Researcher: The target is the chemotaxis protein CheC from Chloroflexota.

Target sequence: MQISSELKDALAEIVNIGFGKAASSLSILIGQRILLEAPEAELYPFSEIDIVMSKLVRQNAMVVHQAFNGRIEGDVLLILDQDSSAMLVDLLSGGNGTIRRLTVSDREALLEIGNILLNAYIGSFGNLLRFKIGFSLPRLILDPVSVTIASLVKQDDYYSLVVRTEFHVMGSSVTGYVALILGTDSLNEMLKVLKEEL

Starting minibinder: MWERIRELLRRLVARASGKARDRAEILLNAVEQLIERGEYPDRWERAFAAALDVIEESGGRDPDEVVRRAYRAAIETLRRPD

Here is the predicted structure of the unmutated complex.
Amino acid sequence: MQISSELKDALAEIVNIGFGKAASSLSILIGQRILLEAPEAELYPFSEIDIVMSKLVRQNAMVVHQAFNGRIEGDVLLILDQDSSAMLVDLLSGGNGTIRRLTVSDREALLEIGNILLNAYIGSFGNLLRFKIGFSLPRLILDPVSVTIASLVKQDDYYSLVVRTEFHVMGSSVTGYVALILGTDSLNEMLKVLKEEL
Amino acid sequence: MWERIRELLRRLVARASGKARDRAEILLNAVEQLIERGEYPDRWERAFAAALDVIEESGGRDPDEVVRRAYRAAIETLRRPD
């Protein structure tokens, strides 16, 4: 299955609009500006998604996961390495983004940050495509992260669209990713709407 | 069982190829993280017990096929509710 460069660009633009809203929400919470890299959209065979995700998510990453459903369904992930997680929590507490060990209450803060970001991201995406979308409760994924993520991938698709967006926090070394994963049926529903709009 | 499955997965990583090797590494990394932590929640015990059963039943078979079956067993066990 191939998607045209025009459709990839449209998908990337829709994702960028949604992620921009999520980044604005985070900027308010931490008091620092968020810089976005250009989103990358790529189509992978279902048989490779677990491997792709295992290479994107490092061994000690902190991941907030939220499933969404409705006319389209899929998964969205906020992915931070341990140092970025610690710095982000410190910024939220009014600090300067110093690295410190995460406590149990810090993990709950990451979950709340993820809830706000991912809801804003997916909600804006659904509004742009005029789809009604419901959300699961978000969860923080701890070790073993790669196997847990692999268990979340739906097995009845031929292809999955993975859209990833890297972000950076100005004034610190915090970096992170948001990854959107759509199966074949949801991708086809989304392409149908985009072709009508194009 | 944790040291046993770690040893078996290391052998499979060494013998498997391509995507099967990648999946064996995913399983091995998970086992190593659990051993390092020293905590073994029940769902992980069930998942890796299922994978271990597949590996031990499959002696002498193609390592890529053994990994595929063991990986599937672990993943499907993790998908079940607790």

Modeller: All structures and binding outcomes here are computed, not measured.

Researcher: In the binder's second helix, R23 forms a salt bridge with target D50, hydrogen-bonds to the S47 backbone and rests against I51. Does R23→L improve or worsen binding?

Modeller: It is predicted to worsen it greatly, leaving no reliable bound arrangement. Leucine's side chain can make neither polar interaction, which probably explains the loss. R23 stays.

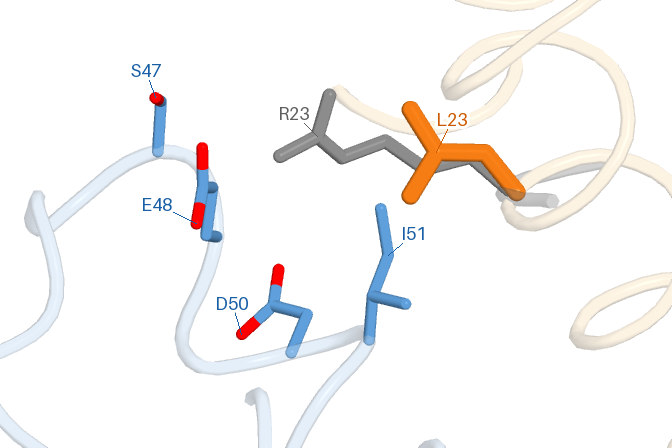
R23→L near target S47, D50 and I51, with the old side chain gray, the new one orange and target residues blue. These views use one predicted model apiece and draw its polar contacts as dashes; only those that persist from model to model count as bonds in the text.

Researcher: On the same helix, A30 touches target P144 and V147. Should I expect A30→R to boost binding?

Modeller: No, expect a decline. Arginine pairs with target D143 and still touches P144, but loses V147, while binder I26 and L34 also lose contacts. Its bulk probably disturbs a close fit, so A30 stays.

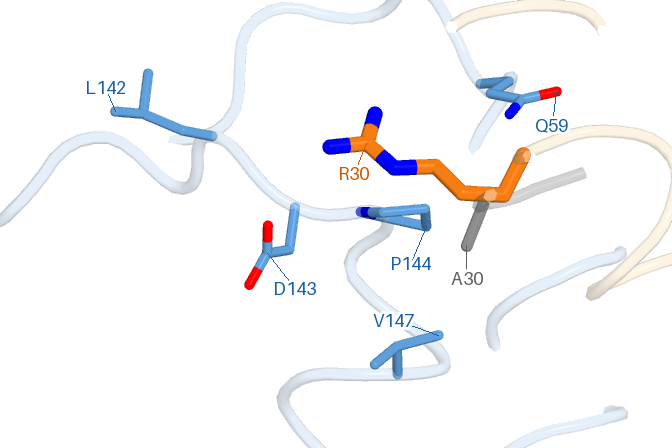
A30→R near target D143, P144 and V147.

Researcher: Binder I26 lies against target S54, S146 and V147, and binder L34 against target P144. Do I26→H and L34→F, with R23→Y at the salt bridge, leave binding unchanged?

Modeller: No, predicted binding drops sharply, and no convincing complex emerges. Losing the arginine could be enough, though the mutations cannot be separated. None is kept.

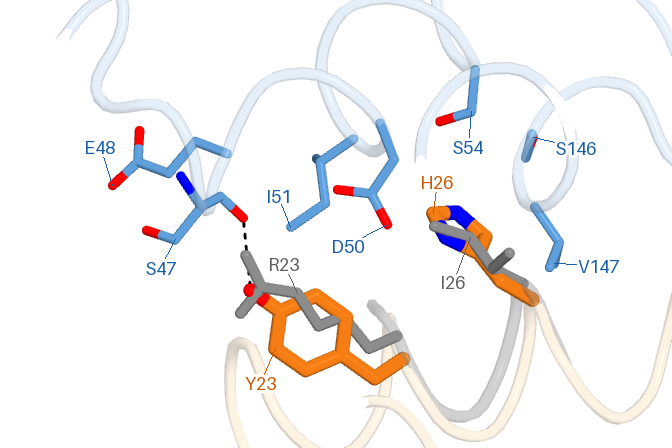
I26→H and R23→Y near target D50, I51, S54 and V147.

Researcher: W44, in the binder's third helix, contacts target P144 and V147, while L78, in its fourth, only grazes target V147 and S151. Predict the effect of W44→G, L78→M and R23→F on complex formation.

Modeller: It is predicted to be strongly disfavoured, with no dependable placement of the binder. The design again lacks R23, and glycine removes a large packing surface and may loosen the helix. The start remains the best design so far.

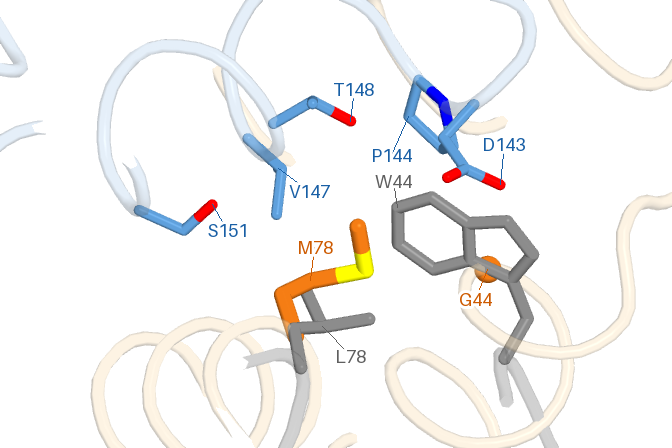
L78→M and W44→G near target P144, V147 and S151.

Researcher: Binder Q33 touches target Q59, and binder R43 just brushes target T148. Would Q33→R and R43→E, with W44→Y beside target P144, hurt the binder's grip?

Modeller: No, the modelled grip improves. Binder R33 forms a salt bridge with target D143, E43 forms one with target R139, and Y44 keeps target P144 while hydrogen-bonding to T148. Binder K19 also gains a hydrogen bond to target S47. Better polar pairing is a plausible cause, though no single mutation can take the credit. All three carry forward.

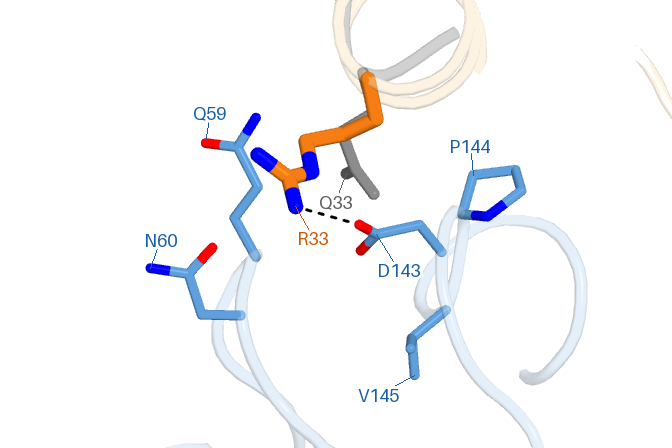
Q33→R near target Q59, D143 and P144.

Researcher: In that design, fourth-helix I75 sits against target A150 and S151. Suppose I75→S were present. Would this become a poorer binder?

Modeller: No, it is predicted to be a better one. Serine keeps only S151. Elsewhere, binder I26, R33 and P41 gain contacts with target I51, P144 and L142 respectively, although K19 loses its salt bridge to target E48 and R79 its packing against target S151. The smaller side chain may let the binder settle differently. This becomes the best design so far.

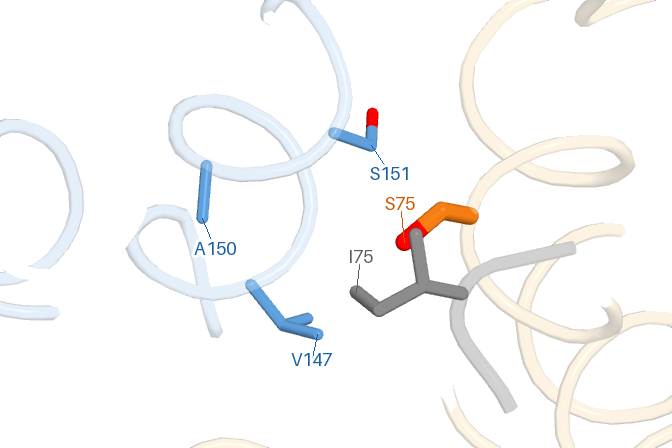
I75→S near target V147, A150 and S151.

Researcher: P81, in the binder's tail, leans on target R139. Can you tell me whether P81→E improves or worsens binding?

Modeller: It worsens predicted binding greatly. Glutamate finds no steady partner, despite the opposite charge of R139, and the return of binder K19's bridge to target E48 does not compensate. Proline's rigidity may hold the tail in place, though the contacts hardly explain so large a drop. P81 stays.

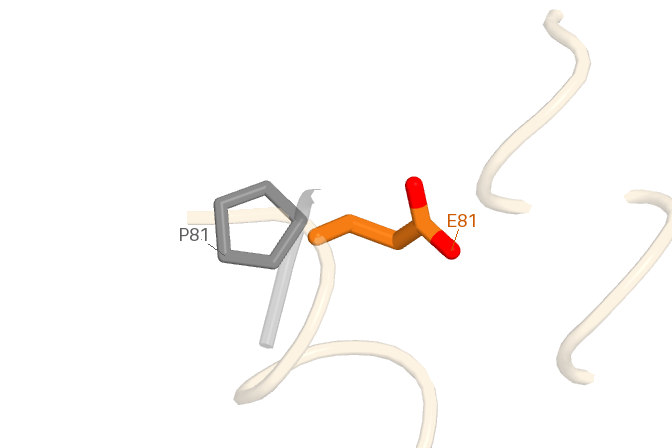
P81→E, with the old binder laid onto the new pose.

Researcher: Binder I26 now contacts target I51, S54 and V147. Should I expect I26→L to boost binding?

Modeller: No, expect little change. Leucine keeps S54 and V147 and trades I51 for S146, while binder K19 and R23 also lose contact with I51. A similarly sized hydrophobic side chain seems to serve about equally well. I26 is retained.

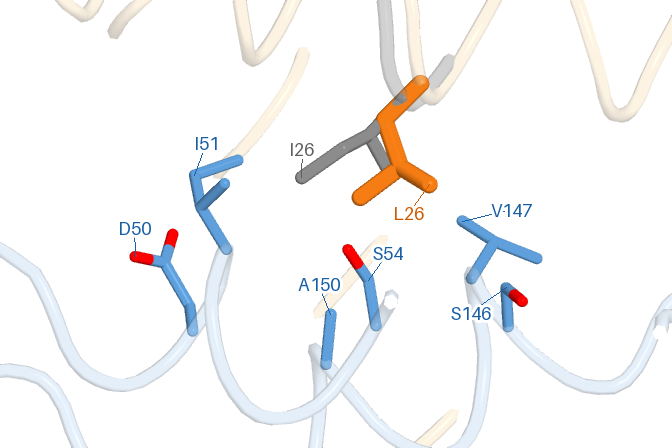
I26→L near target I51, S54, S146 and V147.

Researcher: Binder L27 skims target V147, and fourth-helix R79 hydrogen-bonds to the backbone of target S151. Do L27→F and R79→H, together with I26→A, leave binding unchanged?

Modeller: No, computed binding falls steeply, without a credible docked structure. Alanine may leave a gap, phenylalanine may crowd its neighbours, and histidine may not reach the backbone. Their shares are unknown, and all are dropped.

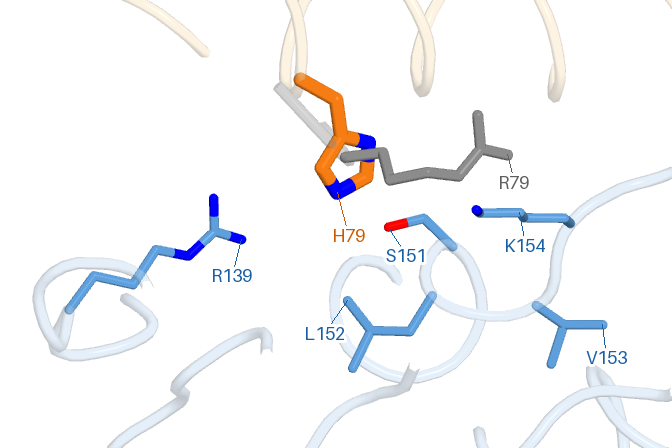
R79→H near target S151 and V153, with the variant laid onto the earlier design's pose.

Researcher: Binder Y44 now lies against target L142, D143, P144 and V147, hydrogen-bonding to T148 and the backbones of L142 and P144. What do you predict Y44→F does to complex formation?

Modeller: It is predicted to be disfavoured. Phenylalanine retains only the P144 packing, and binder P81 loses target R139. Since the mutation removes just the hydroxyl, that group's hydrogen bonds probably seat the ring. Y44 stays.

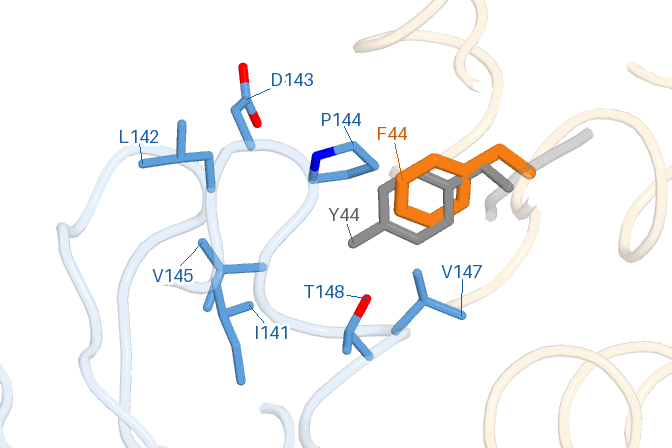
Y44→F near target L142, P144 and T148.

Researcher: Binder A30 and Y44 share target P144 and V147, while binder S75 touches target S151. Would A30→H, Y44→V and S75→T hurt the grip?

Modeller: Yes, they are expected to weaken it severely, and no clear binding mode remains. Valine lacks tyrosine's reach and hydroxyl, and histidine may be too large at position 30. Threonine's own effect is unresolved. None carries forward.

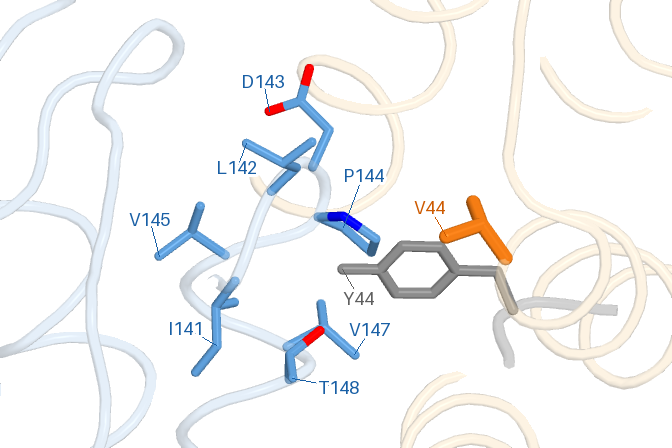
Y44→V near target L142, P144, V147 and T148.

Researcher: Second-helix R33 pairs with target D143 and touches P144. Suppose R33→E were present. Would the binder be poorer?

Modeller: Yes, far poorer in the prediction, with no trustworthy complex. Reversing the charge probably turns attraction to D143 into repulsion. The starting design docks with neutral glutamine here, which suggests the damage goes beyond a missing salt bridge. R33 stays.

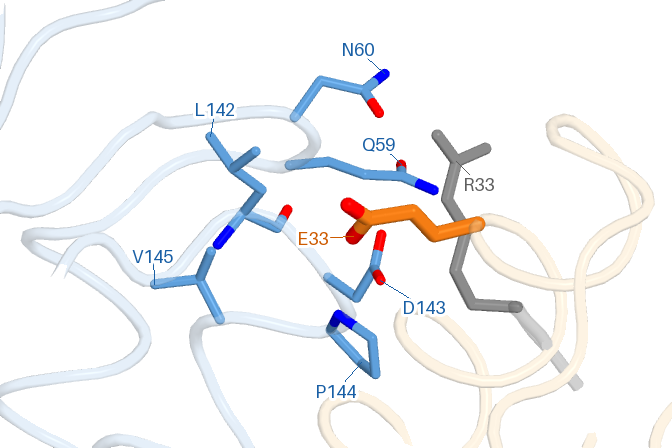
R33→E near target Q59, D143 and P144.

Researcher: Binder L78 now touches target V147, and its backbone hydrogen-bonds to target R139. Does L78→P, with A30→K and Y44→R around target P144, improve or worsen binding?

Modeller: Modelled binding is much worse, and the binder's position becomes uncertain. Proline may distort the fourth helix, while long charged side chains probably fit poorly against the nonpolar P144 and V147. The design is set aside.

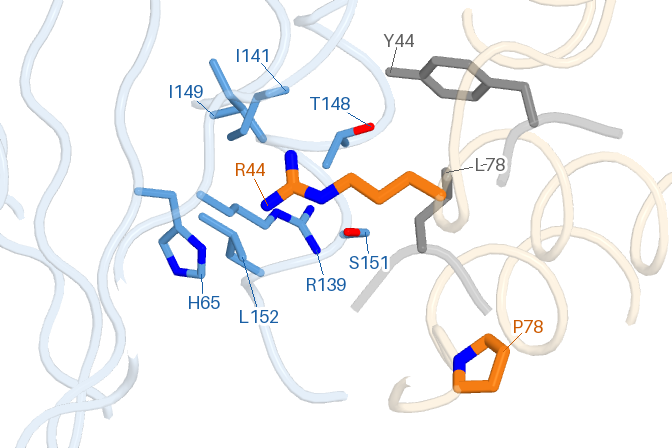
Y44→R and L78→P near target R139, I141 and T148, with the variant laid onto the earlier design's pose.

Researcher: Binder L34, L78 and R79 meet target P144, V147 and S151 respectively. Do L34→Q, L78→H and R79→Q leave binding unchanged?

Modeller: No, predicted binding goes far down, with no well-defined interface. Making both leucines more polar probably costs hydrophobic packing, and glutamine lacks arginine's length and charge. Any of these could contribute, and none is kept.

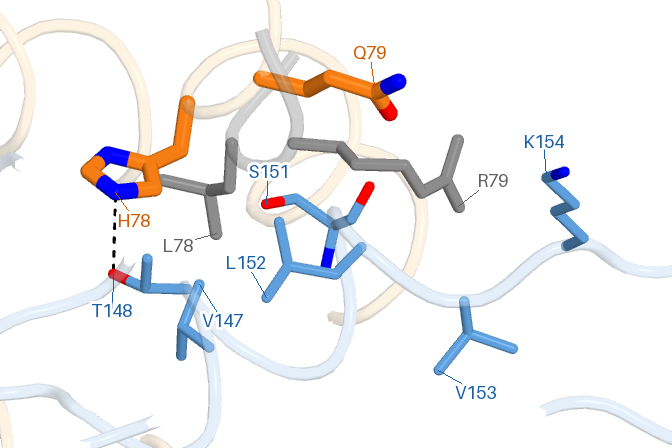
R79→Q and L78→H near target V147, S151 and V153.

Researcher: In the binder, second-helix K19 touches target I51, and fourth-helix Y71 rests against target D50 and hydrogen-bonds to it. Do K19→H and Y71→T, with A30→V beside target P144 and V147, leave binding as it is?

Modeller: No, a large fall is predicted, and the binder cannot be placed reliably. Threonine is probably too short to reach D50, and valine may crowd position 30, while histidine's part is unclear. The best design so far stands.

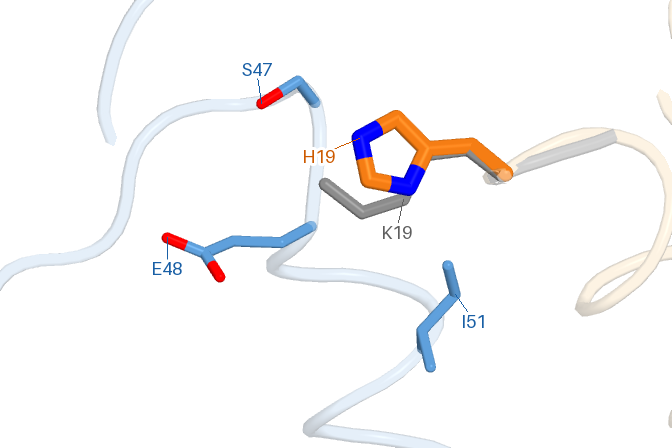
K19→H near target S47, E48 and I51, with the variant laid onto the earlier design's pose.

Researcher: Which design is best overall?

Modeller: The one carrying Q33→R, R43→E, W44→Y and I75→S. It is predicted to bind far better than the start, with a confidently modelled interface.

Final sequence: MWERIRELLRRLVARASGKARDRAEILLNAVERLIERGEYPDEYERAFAAALDVIEESGGRDPDEVVRRAYRAASETLRRPD

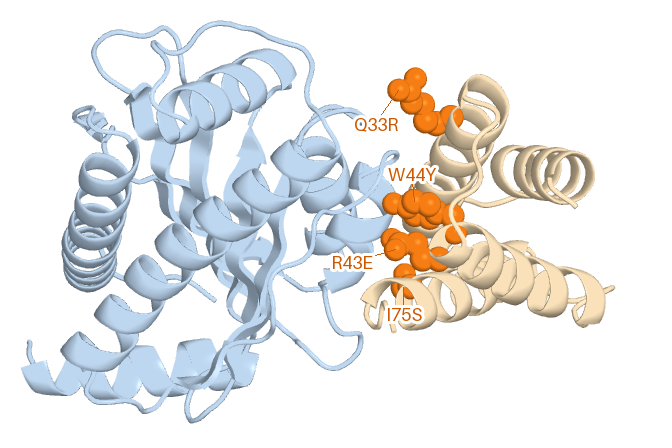
The final complex, with the target pale blue, the binder pale orange and side chains that differ from the start as orange spheres.

Researcher: What does this target want from a binder?

Modeller: The predictions favour positive charges facing two target aspartates: binder R23 at D50, and binder R33 and R37 at D143. Between them, they favour hydrophobic packing along target I51, P144 and V147, with isoleucine or leucine at binder position 26, a small alanine at 30 and leucine at 34. Position 44 does better with tyrosine than phenylalanine, apparently because its hydroxyl reaches the target's backbone and T148.

Near the binder's end, serine is favoured over isoleucine at 75, and proline over glutamate at 81. Binder Y71, L78 and R79 add hydrogen bonds, though their individual value is untested, as is that of L34 and R37. Binder E43 has no steady contact in the final model.

The predictions argue against a hydrophobic replacement for R23, a negative charge at 33, loss of the hydroxyl at 44, and bulk at 30, even when it brings a new salt bridge.